Side-chain substitutions in a nanobody directed at a DUF2917 protein

The target was a bacterial DUF2917 domain-containing protein.

Target sequence: MSIDAHPGKAPLAPPAPRAWGSLVADRQTSQVLRLVLADRSVSFPIGELKRWEHIAGGQESLIIQTSREIVTVEGQHLTEVRQALDDVRLCELRSPATKATARTGPVVRRITIEPA

Starting nanobody, numbered sequentially along the chain: QVQLQESGGGLVQPGGSLRLSCAASGFTFSSYNMSWVRQAPGEGREWVSYIRSSGSTTYYADSVKGRFTIARDNVKNTLYLLMDSLKSDDTAVYYCARSPHTFPPRRVLSLYDVWGQGTQVTVSS

Co-folded model of the target and the binder:
């Protein structure tokens, strides 16, 4: 959609890095989704992501179906993560190595990958 | 009130068979995917088997594949686990669990929202 009236001016300072993941630049689309886990990283070409389902509530989850796996993201405030997937801008999603303190944005507690 | 109630556990010799039942009430059973999950003494919960809401697709943990059969009767609102060729390693409390997801993760146990009280299966000579 048009962004001629984009409200964002360039910020005075660069935005703080997101603890939960990374997005590609505005007006770009991601080529892979990299899942950074405690002991490994797993990358999916974006074409492998077939659908995703966001369940809000007390046991909030985002479930991503790929061609061969189901990726389950457990966390809180995952709306921004789901929106980044919808916009094809999410390039990295991280499971925190330790007990990260959440502010107001997404918190990713655990990422699980299992065969479909 | 949403409930799952398991039955059919007991003491059986190695090589024996049991059929577990799980009666569902208080919700539309035929709309939910279901699992059996077990917990051996002193261990964490282990996913055993999964069946989709229609009954058309089933999955099994490698440790039980070929020996256990999951089934459901959506008219009687009942889930079953037919266990054959039982081994001592199958000794556990067996739970049925309901999944709220339409294409569910089978092995992420934290996402099951309704659990039964469990039924004890003991395989001993």
């Amino acid at each position: 959609m048009s962004i001629d009236a984009h409200p964002g001016k360039a910020p005075l300072a660069p935005p703080a890095p997101r603890a939960w993941g990374s997005l590609v630049a505005d007006r770009q689309t991601s080529q892979v989704l990299r899942l950074v886990l405690a002991d490994r990283s797993v990358s999916f070409p974006i074409g492998e992501l077939k659908r995703w389902e966001h369940i809000a509530g007390g046991q909030e989850s985002l479930i991503i179906q790929t061609s061969r796996e189901i990726v389950t993201v457990e966390g809180q405030h995952l709306t921004e993560v789901r929106q980044a997937l919808d916009d094809v801008r999410l390039c990295e999603l991280r499971s925190p190595a330790t007990k990260a303190t959440a502010r107001t944005g997404p918190v990713v507690r655990r990422i699980t990958i299992e065969p479909a | 009130q949403v409930q799952l109630q398991e039955s059919g556990g007991g003491l059986v010799q190695p090589g024996g068979s049991l059929r577990l039942s799980c009666a569902a009430s208080g919700f539309t059973f035929s709309s939910y995917n279901m699992s059996w999950v077990r917990q051996a003494p002193g261990e964490g919960r282990e996913w055993v088997s999964y069946i989709r809401s229609s009954g058309s697709t089933t999955y099994y943990a490698d440790s039980v594949k070929g020996r256990f059969t999951i089934a459901r009767d959506n008219v009687k609102n009942t889930l079953y686990l037919l266990m054959d060729s039982l081994k001592s390693d199958d000794t556990a409390v067996y739970y049925c669990a309901r999944s709220p997801h339409t294409f569910p993760p089978r092995r992420v146990l934290s996402l099951y929202d309704v659990w039964g009280q469990g039924t004890q299966v003991t395989v001993s000579s």

All structures and effects on binding were computed from models of the complex, and none was measured.

Trial 1. F103D+L111S altered the nanobody's CDR3 loop, where Phe103 had rested against target Arg51, Glu53, Ile63 and Gln65, and Leu111 against target Ser61. The variant ranked worse than the starting design, which remained the parent sequence. No reliable binding mode emerged. Both substitutions removed nonpolar surface, and aspartate may have been repelled by Glu53, but their effects could not be separated.

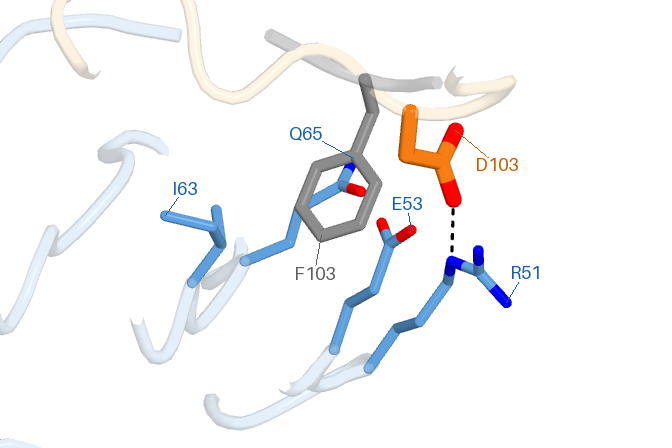
F103D beside target Arg51, Glu53, Ile63 and Gln65, with the old side chain gray, the new one orange and target residues blue. The close-ups each come from a single predicted structure, whose polar contacts are dashed; the text counts only contacts that most of the models share.

Trial 2. F103L+P104A replaced the same phenylalanine and its neighbor Pro104, which only grazed target Ile70. The pair was expected to enhance affinity greatly and was carried forward. Leu103 packed against target Gln65, Ala104 still grazed Ile70, and binder Pro105 gained packing there. Three contacts were lost: binder His101 with target Ile63, and the hydrogen bonds from binder Thr102 and Arg106 to target Glu53 and Ala116, respectively. These changes did not readily explain the gain, although a smaller hydrophobic residue and a freer backbone may have let the loop settle better.

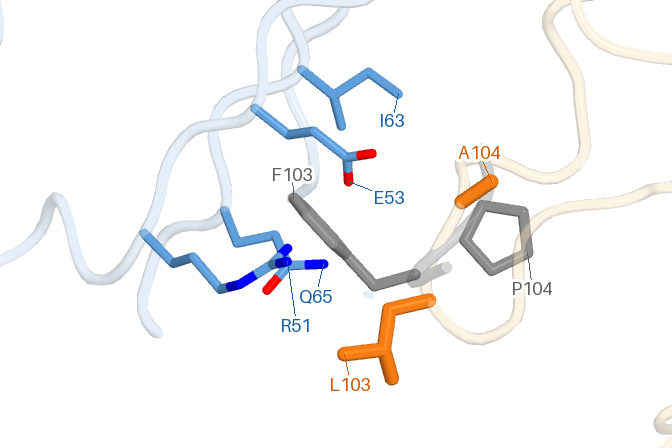
F103L+P104A with target Arg51, Glu53, Ile63 and Gln65.

Trial 3. P105K+R106L removed a proline that lay against target Ile63, Ile70, Thr72 and Glu114, and an arginine that hydrogen-bonded through its backbone to Glu114 and also bonded to the backbone of target Pro115. The result ranked far worse than the parent sequence, and the nanobody could not be placed with confidence. A charge beside the isoleucines, or the loss of arginine's polar side chain, could have been responsible.

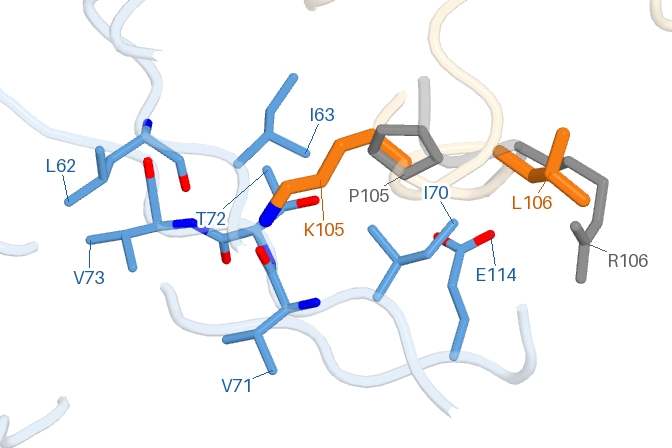
P105K+R106L laid onto the earlier design's pose, near target Ile63, Ile70, Thr72 and Glu114.

Trial 4. P105A alone removed the ring that touched target Ile63, Ile70, Thr72 and Glu114. It was predicted to be severely damaging and was set aside. With no dependable model of the contacts, the cause was uncertain, but this version of the loop may have relied on proline's packing or rigidity.

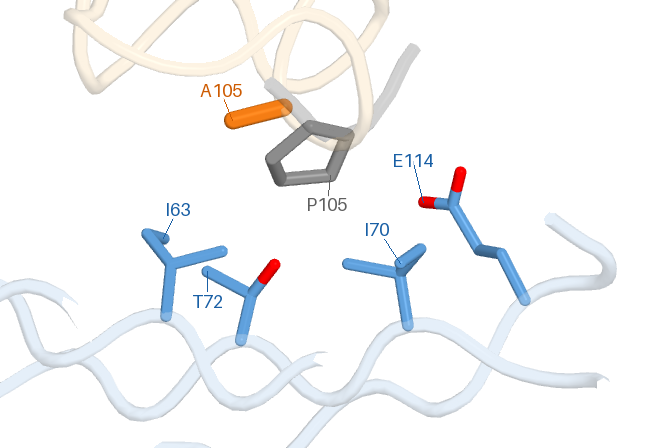
P105A with target Ile63, Ile70, Thr72 and Glu114.

Trial 5. A104P+R106P restored proline at a position just reaching target Ile70 and replaced the arginine bonded to target Glu114 and Pro115. The variant ranked far below the parent sequence and yielded no convincing complex. Proline has no amide hydrogen to donate, and three prolines in succession probably restricted the backbone where it approached Glu114.

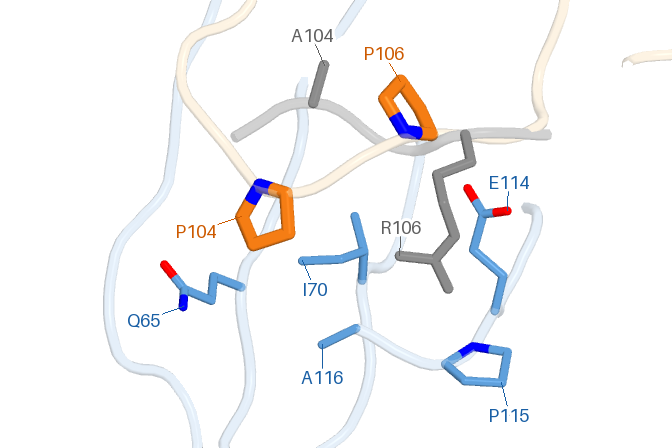
A104P+R106P with target Gln65, Ile70, Glu114, Pro115 and Ala116.

Trial 6. V108T exchanged a methyl group for a hydroxyl in a valine that nestled against target Thr72, Glu74 and Thr112. The substitution was expected to reduce affinity sharply and was not kept. The binding geometry was left unresolved. Because valine and threonine are similar in size, polarity was the likely cause: even polar target residues offer carbon surfaces for packing, and a hydroxyl buried against them gives up its bonds to water.

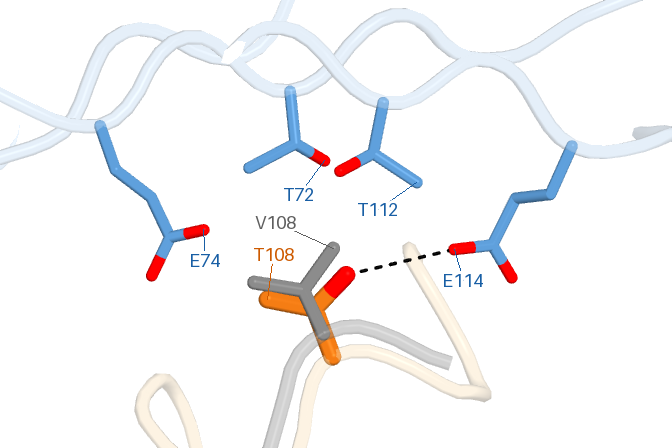
V108T with target Thr72, Glu74, Thr112 and Glu114.

Trial 7. Y59M+L111F changed a CDR2 tyrosine in marginal contact with target Ala116 and a leucine that now leaned on target Ile63. This combination ranked far worse than the parent sequence, and no trustworthy contacts could be assigned. The rigid phenyl ring may have fitted poorly in leucine's place, though loss of the tyrosine could also have mattered.

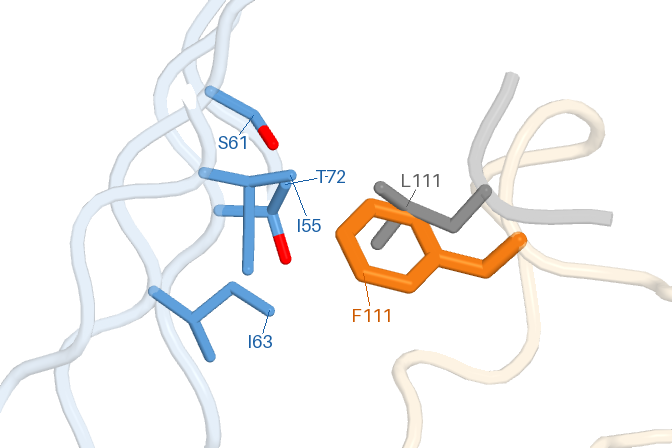
L111F with target Ile55, Ser61, Ile63 and Thr72.

Trial 8. S110R+L111V replaced a serine hydrogen-bonded to target Glu74 and the leucine on target Ile63. A large reduction in affinity was predicted, so the parent sequence stood. The model gave no assured placement, despite the new positive charge near a glutamate. Arginine may have been too long to reproduce serine's bond, or valine too short to reach Ile63.

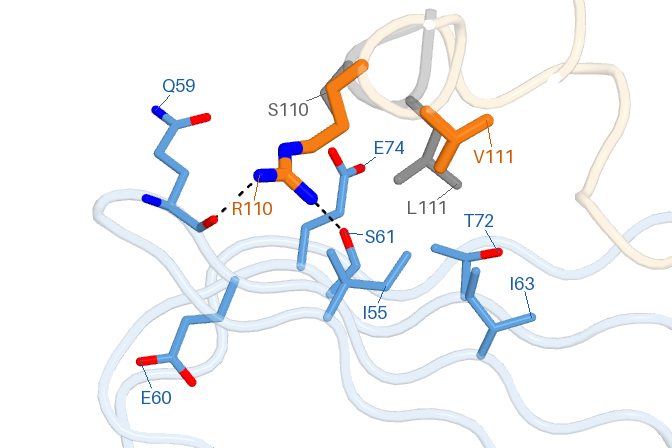
S110R+L111V with target residues including Ser61, Ile63, Thr72 and Glu74.

Trial 9. P105Y put an aromatic residue in place of the proline among target Ile63, Ile70, Thr72 and Glu114. It ranked far worse and was dropped. No well-defined complex resulted, perhaps because tyrosine crowded the site or altered the course of the loop.

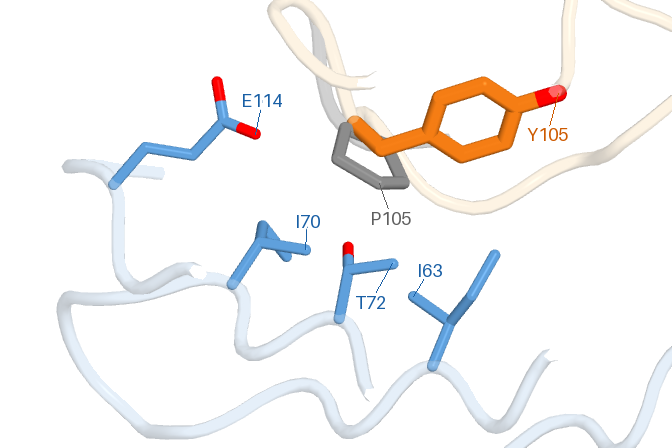
P105Y with target Ile63, Ile70, Thr72 and Glu114.

Trial 10. H101S shortened a side chain that had packed against target Ile55. The substitution was predicted to be advantageous and entered the parent sequence. Ser101 formed a hydrogen bond to target Glu53, binder Thr102 bonded to the same glutamate through both backbone and side chain, and binder Leu103 reached target Trp52. The small hydroxyl-bearing residue probably allowed several donors to gather around one carboxylate.

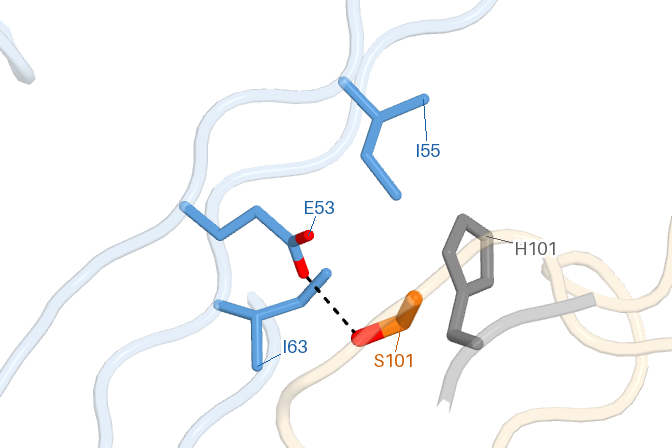
H101S with target Glu53, Ile55 and Ile63.

Trial 11. S101M+P105R replaced the serine bonded to target Glu53 and the proline covering target Ile63 and Ile70. Against the new parent sequence the pair ranked far worse, with no credible bound arrangement. Methionine could not supply serine's hydrogen bond, and arginine brought bulk and charge to a nonpolar patch; either might have sufficed.

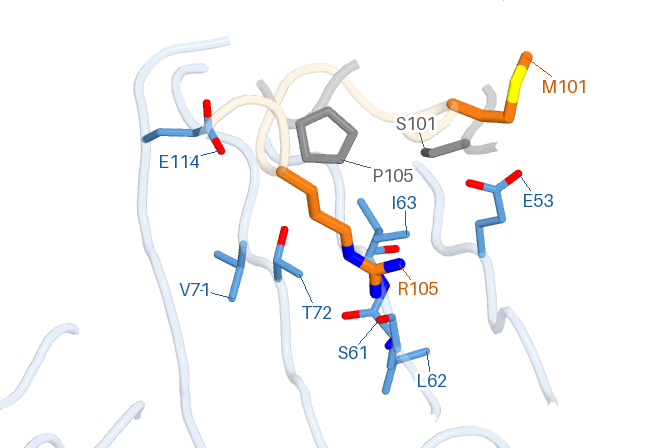
S101M+P105R laid onto the earlier design's pose, near target Glu53, Ile63, Thr72 and Glu114.

Trial 12. A104L+R107S changed the alanine at the edge of target Ile70 and an arginine that both lay along target Glu114 and bonded to it through the binder's backbone. The substitutions were expected to reduce affinity and were not retained. Leu104 still only brushed Ile70, while Ser107 kept the backbone bond and traded the packing for another hydrogen bond to Glu114. That bond may have been a poor exchange for arginine's length and charge, although a cost from leucine was not excluded.

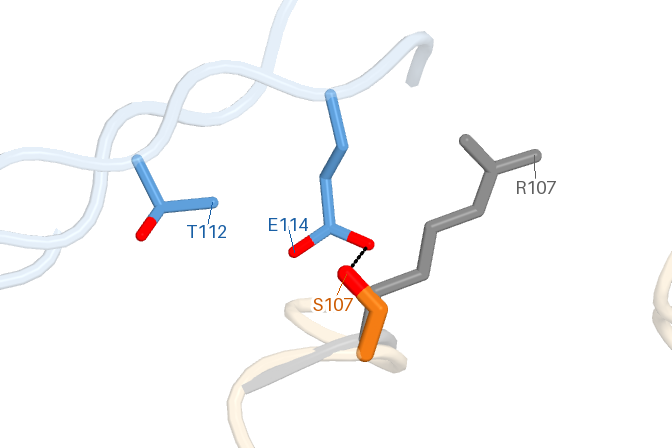
R107S with target Thr112 and Glu114.

Trial 13. R106P+V108N removed an arginine that by now made a salt bridge to target Glu114, besides its bonds to Glu114 and Pro115, and the valine seated on target Thr72, Glu74 and Thr112. The pair was predicted to be highly damaging and was discarded. Its contacts could not be established. As in trials 5 and 6, a constrained backbone at 106 or a polar group at 108 was a plausible cause.

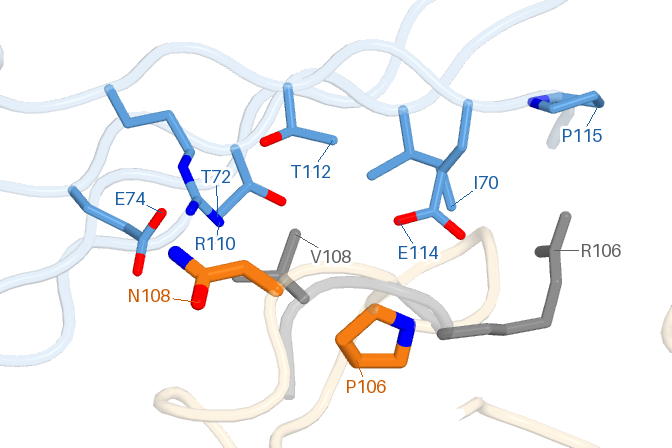
R106P+V108N laid onto the earlier design's pose, near target Thr72, Glu74, Thr112, Glu114 and Pro115.

Trial 14. P100R+P105A replaced two prolines, the first lightly touching target Glu53 and Ile55 and the second resting on target Ile63 and Ile70. The variant ranked better and became the parent sequence. Arg100 packed against target Ile55 and Gln59 and hydrogen-bonded to the Gln59 backbone. Ala105 made only glancing contacts, and binder Leu103 left target Trp52. Since P105A alone had fared badly in trial 4, the arginine may have compensated for it, or the loop now carrying Ser101 may have depended less on proline. No trial isolated P100R.

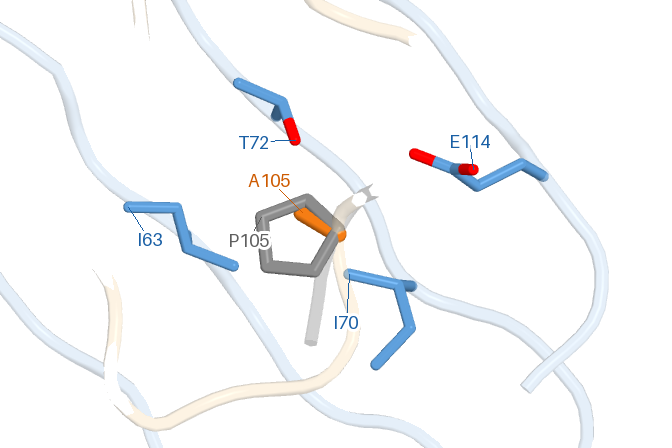
P105A with target Ile63, Ile70, Thr72 and Glu114.

Trial 15. Y59F removed the hydroxyl from a tyrosine that now packed against target Ala116. It was predicted to be tolerated, with essentially no change in rank, and the parent sequence kept tyrosine. Phe59 preserved the contact, suggesting that the hydroxyl contributed little.

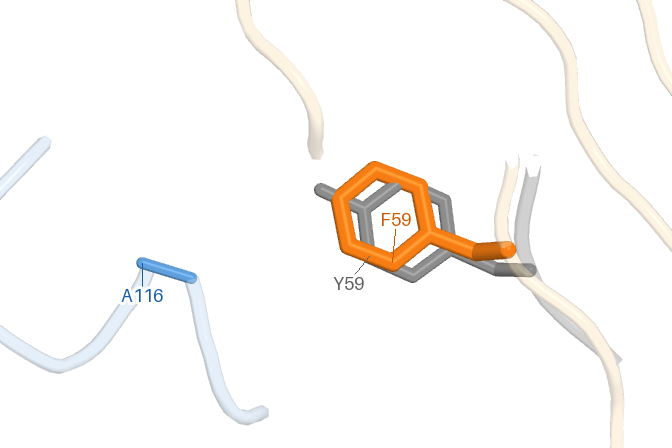
Y59F with target Ala116.

Trial 16. R100M+R106N replaced one arginine engaging target Ile55 and Gln59 and another engaging target Glu114 and Pro115. The variant ranked worse than the parent sequence. Met100 retained the packing on Ile55 but lost Gln59, while Asn106 retained the backbone bond to Glu114 but lost the salt bridge and the bond to Pro115. The missing guanidinium groups probably accounted for the decline, in unknown shares.

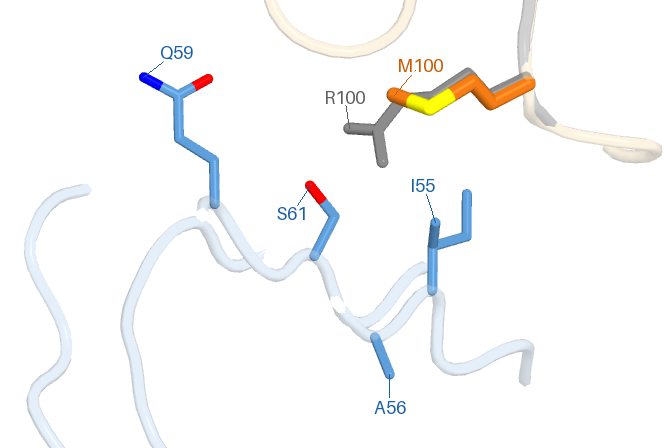
R100M with target Ile55, Ala56, Gln59 and Ser61.

The best design was that of trial 14, which differed from the start by P100R+H101S+F103L+P104A+P105A. It ranked far better than the starting nanobody, and its interface was predicted with confidence.

Final sequence: QVQLQESGGGLVQPGGSLRLSCAASGFTFSSYNMSWVRQAPGEGREWVSYIRSSGSTTYYADSVKGRFTIARDNVKNTLYLLMDSLKSDDTAVYYCARSRSTLAARRVLSLYDVWGQGTQVTVSS

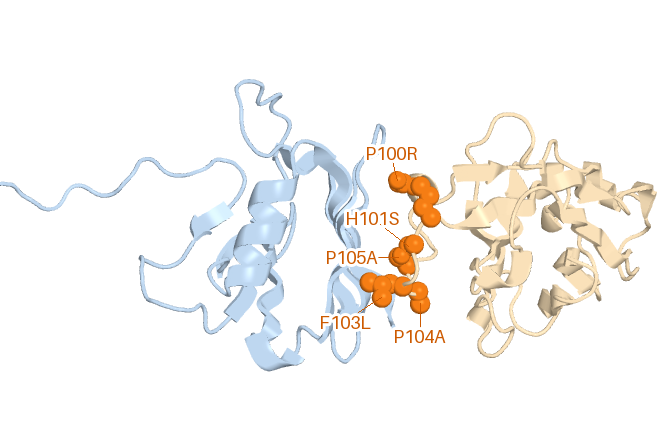
The final complex, with the target pale blue, the binder pale orange and the side chains that differ from the start as orange spheres.

Overall, the predictions favored a CDR3 that lay against the target's strands and supplied partners for three glutamates. Binder Ser101 and Thr102 offered small hydroxyl side chains to target Glu53, and binder Ser110 did the same for target Glu74. Binder Arg106 and Arg107 held target Glu114 through backbone bonds, supplemented by a salt bridge and packing, while binder Arg100 reached target Ile55 and Gln59. Between these polar contacts, the preferred binder residues were aliphatic and moderate in size: Leu103 and Leu111 at target Ile63, and Val108 at target Thr72 and Thr112. Either tyrosine or phenylalanine served at binder position 59.

The predictions disfavored polarity at binder position 108 and large or charged residues at 105, where even alanine was accepted only after other changes to the loop. Variants that replaced the arginines at 100, 106 or 107, put aspartate at 103, or altered Ser110 or Leu111 also ranked worse, although that evidence came entirely from paired substitutions.